The target was a helix-turn-helix domain-containing protein from Stenotrophomonas, and the sequence used may be just one domain of it. The site in question was a patch of helical surface together with an adjoining loop.

The target sequence: MPQPKTPATVYGKRLRSARVAKGWTQAQLAERIGMVDSVSGATRVSRYETGTHDPDPATAEALAEALGLPVAYFHATSDVLAEIILVVSQLPASKQRAALERIRELSPKKKEGMTQWD

The starting design, a 92-residue minibinder: SKKKDKKKIEKVLKKAKKLLEKKLKESGDPNAEKYLKAFEALQKEVKNIDDPKKIQQLIDNKLKEYKKQGFKAKIIVIFSSVQDAVEKIISQ

Computed backbone of the complex, before any changes:
Amino acid sequence: MPQPKTPATVYGKRLRSARVAKGWTQAQLAERIGMVDSVSGATRVSRYETGTHDPDPATAEALAEALGLPVAYFHATSDVLAEIILVVSQLPASKQRAALERIRELSPKKKEGMTQWD
Amino acid sequence: SKKKDKKKIEKVLKKAKKLLEKKLKESGDPNAEKYLKAFEALQKEVKNIDDPKKIQQLIDNKLKEYKKQGFKAKIIVIFSSVQDAVEKIISQ
Repeated sequence: MPQPKTPATVYGKRLRSARVAKGWTQAQLAERIGMVDSVSGATRVSRYETGTHDPDPATAEALAEALGLPVAYFHATSDVLAEIILVVSQLPASKQRAALERIRELSPKKKEGMTQWD
Repeated sequence: SKKKDKKKIEKVLKKAKKLLEKKLKESGDPNAEKYLKAFEALQKEVKNIDDPKKIQQLIDNKLKEYKKQGFKAKIIVIFSSVQDAVEKIISQ
């Protein structure tokens, strides 16, 4: 069996990870977003995943909607940031606000005295 | 042949309409009638054009127009997919 091509871009890596997590083939994802031909649709999804071609804004939005993730997830350059976006996006708004407050407590902007080399 | 290409294009449009209807039924979109009317108008225009390259240009122009009108992404993807399928048919 030929090996699928490895993603060369952050977007492609995130797209493949999200699709695989859903248990969908490339053809199934293409069909889900409304592509009329499953063979050419699978090829298009493959090209997005490998970074050979970028989806236009409408396609990127449709992919994000089908996978249940915010568009921002697909552009997270670190795996940790992507996971934070994924987890937080599944929370109700009140818990998102609570998570934000907790994250702000980790911020070094509360570190006084060291911005001026005192 | 041009006649064979046109028949293939009309088949693609028929498939795309079924997908559009399914998507609109699933979402309950308040603009469903607008999108369906736009697609049916496209089918009527295509019927009157024999040249597949002119059909391709018509589809290209309609897609630009629908993006300007703010058609939802799920609808734009269907039209864009038709555009890609038509390009493939003509280039064979």

On the target, the loop ran from Gly34 to Asp37, and the helical parts of the site included Glu31 to Ile33, Arg44 and several residues from Ala58 to Glu65. All structures and outcomes here were computed, and none was measured in an assay. Each step mutated the best design so far, called the template, and was compared with it.

The first step changed alanine 16 to leucine in the binder's first helix. The starting design had no reliable placement on the target, so Ala16 had no known partners. The mutation was predicted to impair binding. The variant could not be placed either, leaving no contacts to explain the result.

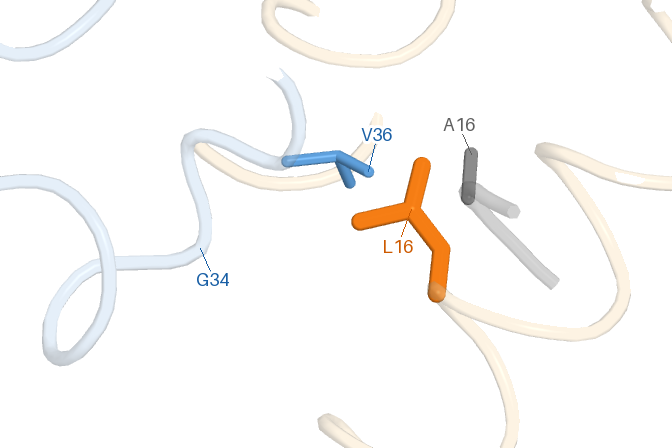
Alanine 16 to leucine near target Gly34 and Val36, with the old side chain in gray, the new one in orange and target residues in blue. In every panel, a dashed line is a polar contact in that particular model; a bond that most other predictions lack is treated as absent in the text.

The second step changed aspartate 84 to arginine in the binder's fourth helix, again with no known contacts to start from. This came out ahead in the prediction and became the template. The binder now had a defined position, with Arg84 lying against the target's Arg44. Two positive charges make an unlikely pair, but arginines can stack their flat guanidinium groups, which may have offset the repulsion.

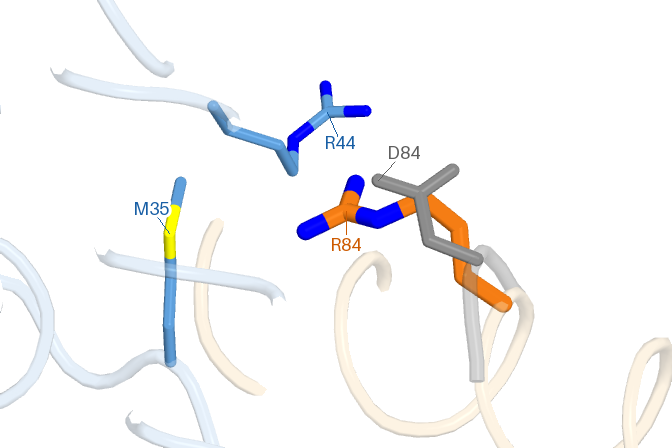
Aspartate 84 to arginine, with target Met35 and Arg44.

Next came valine 77 to isoleucine. Val77, also in the fourth helix, rested against the target's Ile33 and Thr59. The mutation was predicted to impair binding severely, and the binder lost its defined position. Isoleucine is only one carbon larger, which suggests that valine already filled the available space.

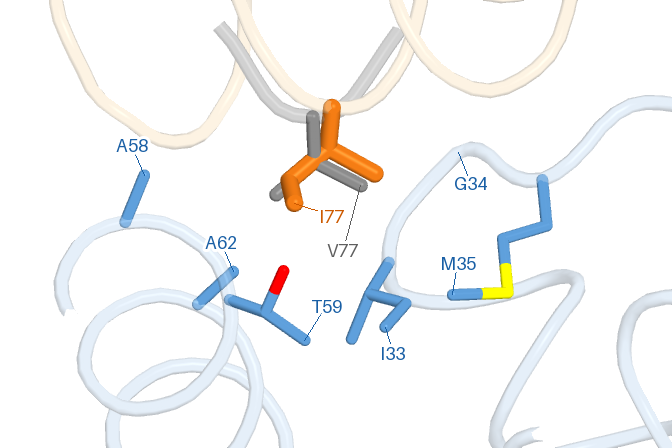
Valine 77 to isoleucine, with target Ile33, Gly34 and Thr59.

Step four changed isoleucine 78 to arginine, replacing a side chain that touched the target's Gly34. Predicted binding was essentially unchanged, so the template stayed. Arg78 kept that contact and hydrogen bonded to the backbone of Arg32 and Ile33. Elsewhere, the binder's Lys23 traded a hydrogen bond to the Arg32 backbone for a salt bridge with Glu65, Val77 reached Ala58, and Ser81 stopped packing against Val36. The gains and losses may have cancelled.

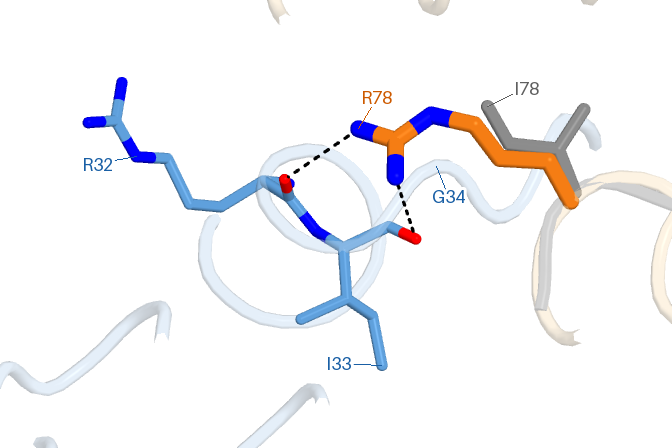
Isoleucine 78 to arginine, with target Arg32, Ile33 and Gly34.

Step five changed valine 77 to glycine, removing the side chain that met the target's Ile33 and Thr59. The variant fell far behind in the prediction and could not be placed reliably. Glycine probably left a hydrophobic gap, and its flexibility may also have loosened the helix.

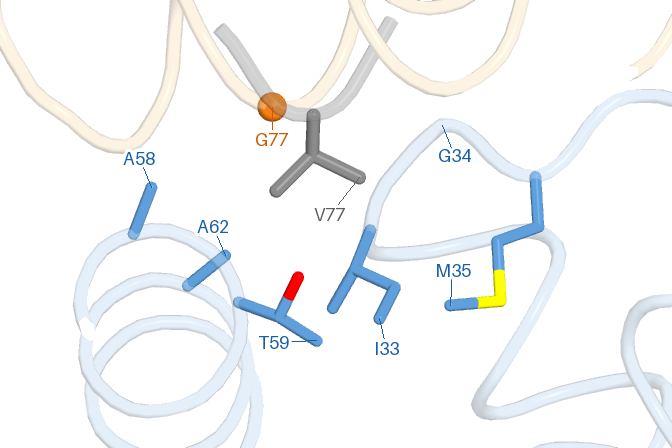
Valine 77 to glycine, with target Ile33, Gly34 and Thr59.

One helical turn away, the binder's Ala73 sat against the target's Ala58 and Glu61. Changing alanine 73 to glycine was predicted to impair binding greatly, and no dependable complex emerged. This template may have relied on the small methyl group for packing or for keeping the helix firm.

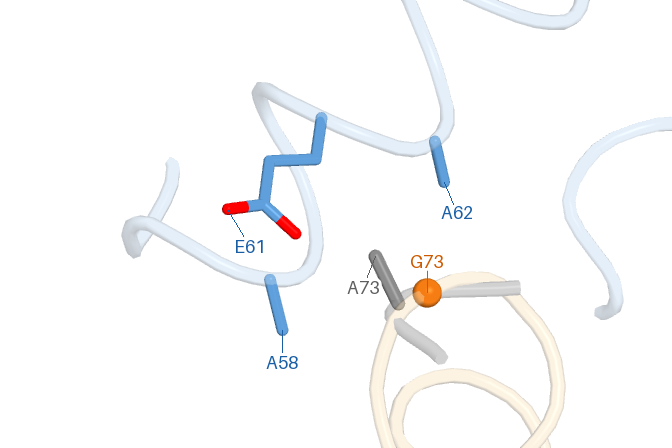
Alanine 73 to glycine, with target Ala58, Glu61 and Ala62.

Step seven combined lysine 22 to arginine with lysine 74 to glutamine. Lys22, in the first helix, only grazed the target's Glu31, while Lys74, in the fourth, brushed Ile33, Ala62 and Glu65. Together the mutations were predicted to improve binding, and both entered the template. Arg22 formed a salt bridge with Glu31, and Gln74 packed against Ala62 and Glu65, hydrogen bonding to the latter. Firmer polar contacts probably helped, though the gain could not be assigned to either mutation alone.

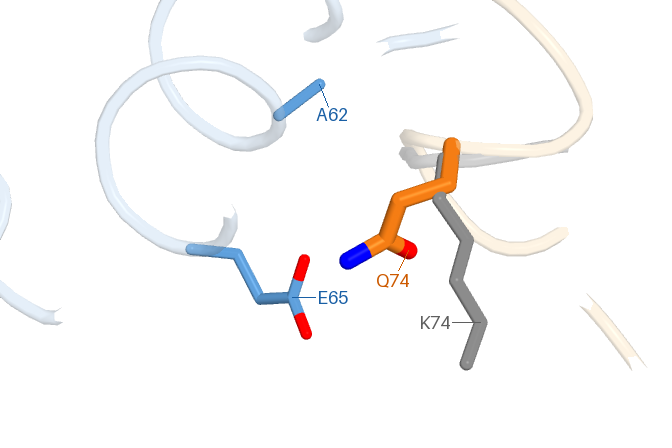
Lysine 74 to glutamine, with target Ala62 and Glu65.

Step eight changed alanine 73 to methionine, where the alanine still faced the target's Ala58 and Glu61. This came out far behind in the prediction, with no settled binding position. The helices seemed to approach too closely here for a long side chain, even a flexible one.

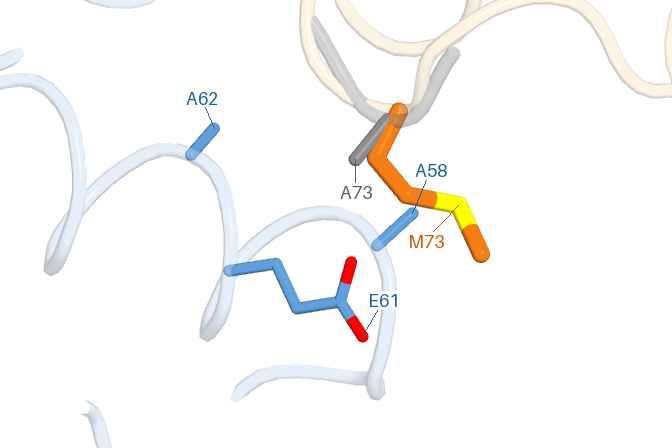
Alanine 73 to methionine, with target Ala58, Glu61 and Ala62.

The ninth mutation, arginine 22 to tyrosine, replaced the salt bridge partner of the target's Glu31. It was predicted to impair binding. Tyr22 made no lasting contact with the target, so an uncharged ring was apparently a poor substitute for arginine beside this acidic residue.

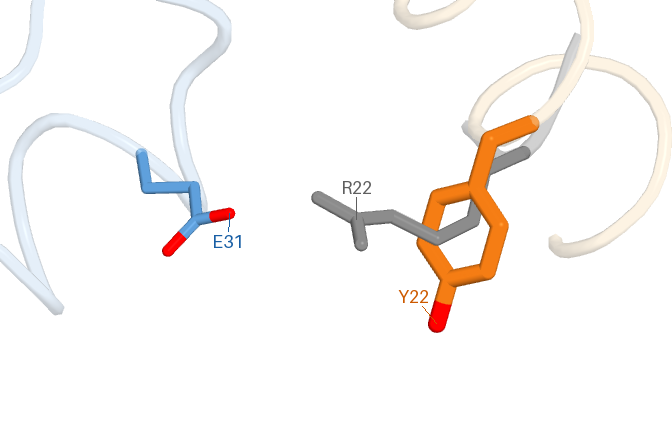
Arginine 22 to tyrosine, with target Glu31.

Step ten changed alanine 73 to valine, again opposite the target's Ala58 and Glu61. The prediction put this variant far behind, and its placement became uncertain. Valine branches close to the backbone, so even this modest increase in size may have crowded the target's helix.

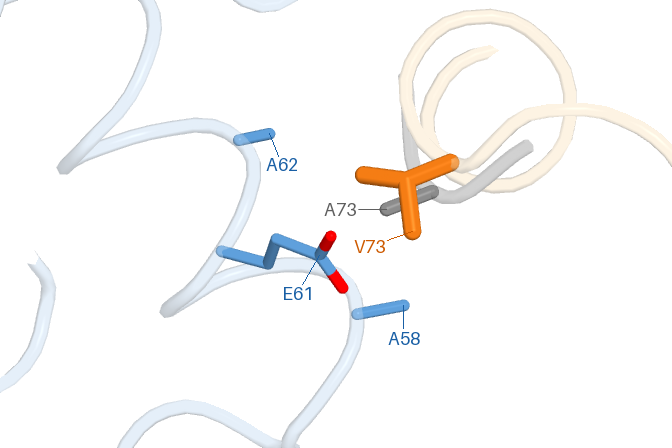
Alanine 73 to valine, with target Ala58, Glu61 and Ala62.

Step eleven paired lysine 23 to arginine with valine 77 to leucine. Lys23 hydrogen bonded to the backbone of the target's Arg32, and Val77 nestled against Ile33, Ala58 and Thr59. The pair was predicted to impair binding heavily, and the complex was no longer well defined. A poor fit for leucine would agree with the isoleucine result, but either mutation could have contributed.

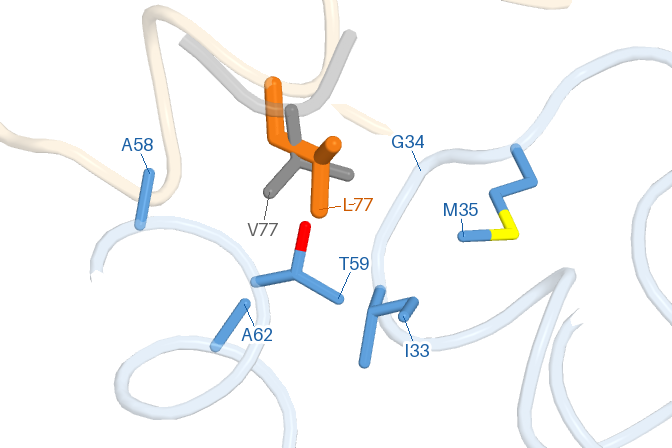
Valine 77 to leucine, with target Ile33, Ala58 and Thr59.

Step twelve changed lysine 23 to leucine, replacing the side chain bonded to the target's Arg32 backbone. The variant came out ahead in the prediction and became the template. Leu23 packed against Arg32, and other binder residues gained contacts too: Ala16 with Val36, Leu19 with Glu31, and Ala73 with Ala62. Lys15 lost a hydrogen bond to the Val36 backbone. Leucine could lie along the arginine's hydrocarbon stem without bringing a positive charge, which probably let the binder settle closer.

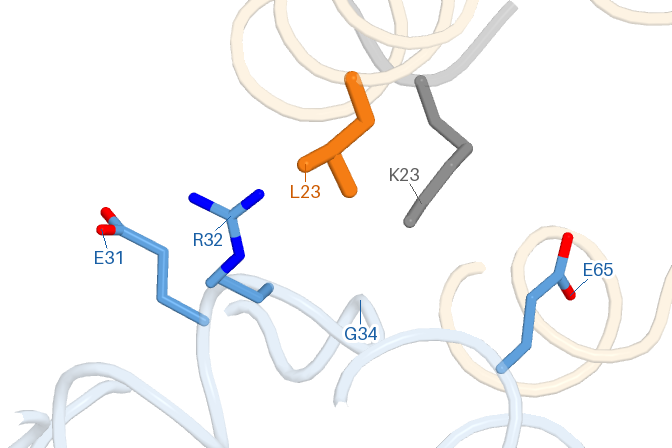
Lysine 23 to leucine, with target Glu31, Arg32 and Gly34.

The following step changed that residue, packed against the target's Arg32, from leucine 23 to arginine. The prediction showed a large loss in binding. Arg23 hydrogen bonded to the Arg32 backbone as lysine had, but brought like charges together. Although the binder's Lys15 regained its hydrogen bond and Glu26 formed a salt bridge with Arg32, packing was lost between Ala16 and Val36, Ala73 and Ala62, and Val77 and Gly34. The new polar contacts apparently could not make up for repulsion and a looser fit.

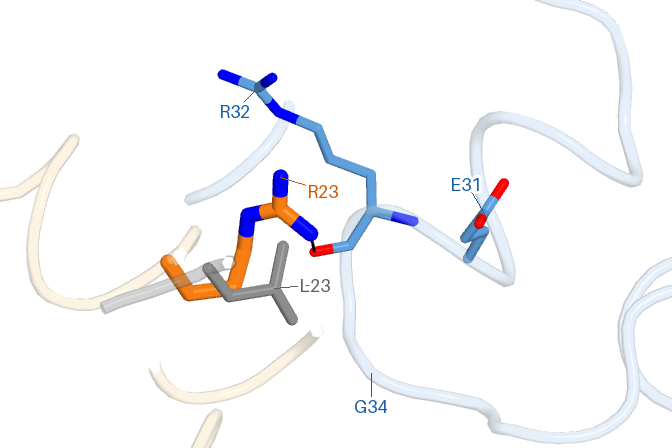
Leucine 23 to arginine, with target Glu31, Arg32 and Gly34.

Step fourteen changed glutamate 26 to tyrosine in the first helix, where the glutamate made only glancing contact with the target's Arg32. This was predicted to impair binding sharply. Tyr26 found no stable partner on the target. Losing a negative charge near Arg32 may have mattered, but so faint a contact did not explain the size of the drop.

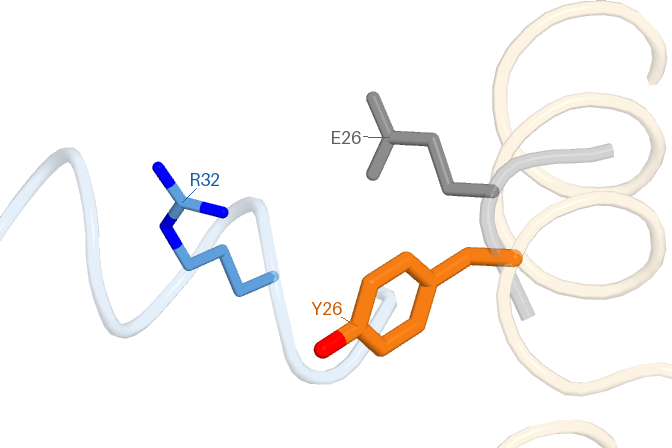
Glutamate 26 to tyrosine, with target Arg32.

Step fifteen repeated alanine 16 to leucine, now in a template where Ala16 touched the target's Val36. It came out far behind in the prediction, with no trustworthy placement. Leucine had fared poorly here in both settings, probably because it was too bulky for the space beside the loop.

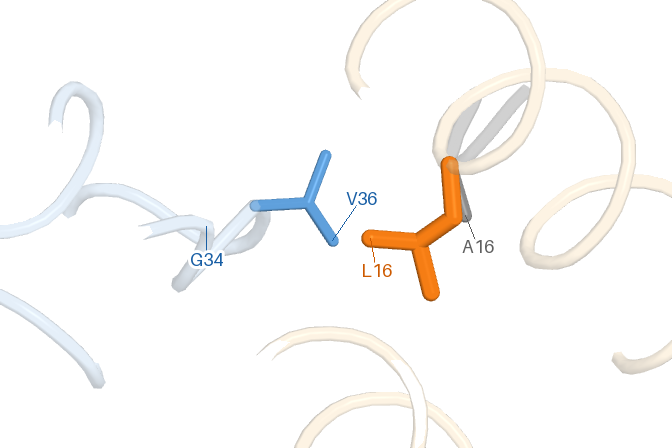
Alanine 16 to leucine, with target Gly34 and Val36.

Step sixteen changed alanine 85 to leucine in the fourth helix, where the alanine had no consistent contact with the target. The mutation was predicted to improve binding and was carried forward. Leu85 reached the target's Val36 and Asp37. This position evidently had room to spare, and the longer side chain probably helped by covering more of the hydrophobic valine.

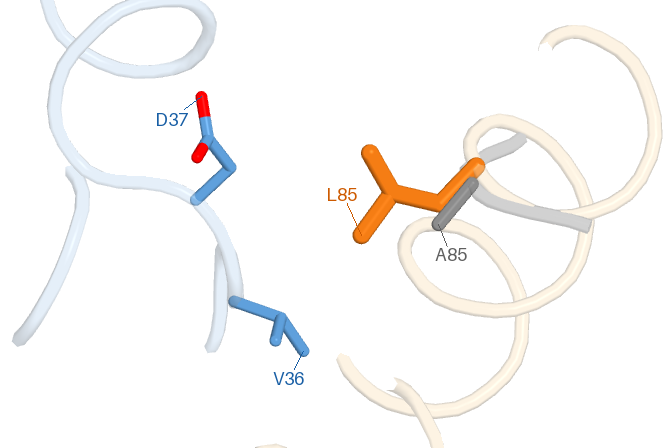
Alanine 85 to leucine, with target Val36 and Asp37.

Step seventeen changed valine 77 to alanine, shortening a side chain that now met the target's Ile33, Gly34 and Thr59. The variant trailed far behind in the prediction and had no clear binding position. Since alanine suits helices well, lost packing was a likelier cause than lost helicity.

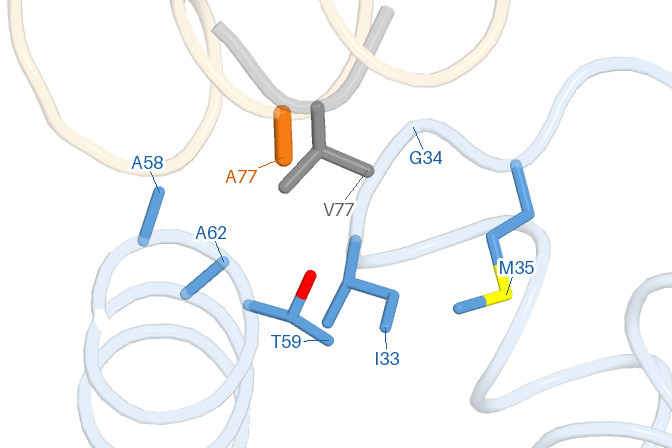
Valine 77 to alanine, with target Ile33, Gly34 and Thr59.

Step eighteen repeated alanine 73 to glycine, with Ala73 now lying against the target's Glu61 and Ala62. The prediction put the variant about level with the template, which was kept. The Gly73 backbone hydrogen bonded to Glu61, while the binder's Lys15 lost a salt bridge with Asp37. The contacts added since step six may have made the methyl group dispensable, a reminder that a mutation's effect depends on its background.

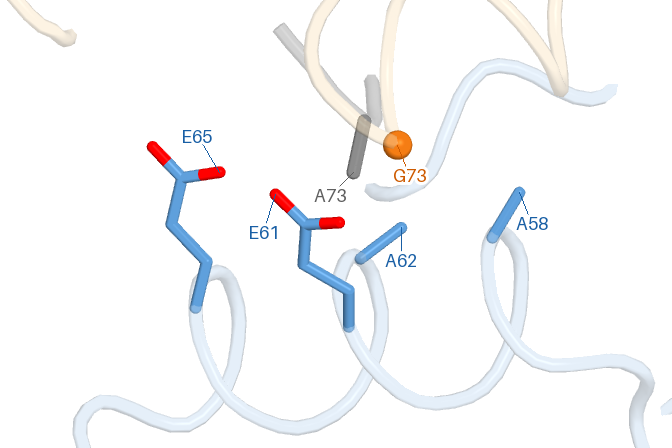
Alanine 73 to glycine, with target Ala58, Glu61 and Ala62.

The best design was therefore the template from step sixteen. It carried aspartate 84 to arginine, lysine 22 to arginine, lysine 74 to glutamine, lysine 23 to leucine and alanine 85 to leucine. It came out far ahead of the start in the prediction, with a confidently modelled interface.

Its sequence: SKKKDKKKIEKVLKKAKKLLERLLKESGDPNAEKYLKAFEALQKEVKNIDDPKKIQQLIDNKLKEYKKQGFKAQIIVIFSSVQRLVEKIISQ

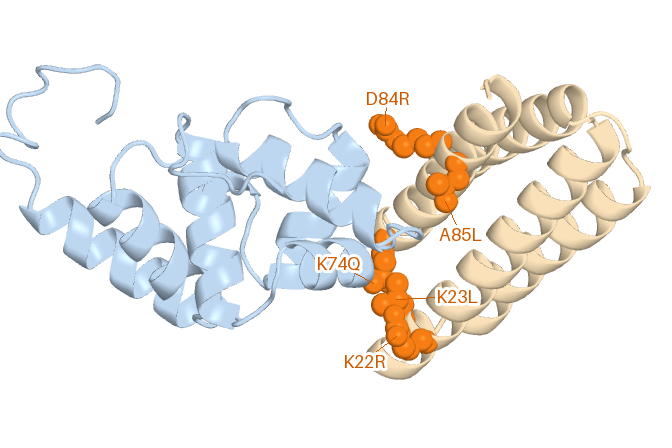
The whole final complex, with the target in pale blue, the binder in pale orange and the side chains that differ from the start as orange spheres.

For this target, the predictions favored two binder helices gripping the Gly34 to Asp37 loop and its neighboring helices. On the fourth helix, they favored valine at 77 against the target's Ile33, Gly34 and Thr59, and a very small residue at 73 against Glu61 and Ala62, with alanine safer than glycine. Leucine suited 85, beside Val36, and arginine suited 84 despite facing Arg44. Gln74, which ended up touching Ile33 and hydrogen bonding to the Arg32 backbone, was never tested alone. Ile76 on Ala58, Ile78 on Gly34 and Ser81 on Met35 and Val36 completed this face, with arginine also tolerated at 78.

On the first helix, the predictions favored a small alanine at 16 against the target's Val36, arginine at 22 to pair with Glu31, and leucine at 23 along Arg32. The binder's Leu19 added packing and Lys15 paired with Asp37. The changes they argued against were extra bulk at 16 or 73, a larger or smaller side chain at 77, a positive charge at 23, and tyrosine in place of the charged residues at 22 and 26.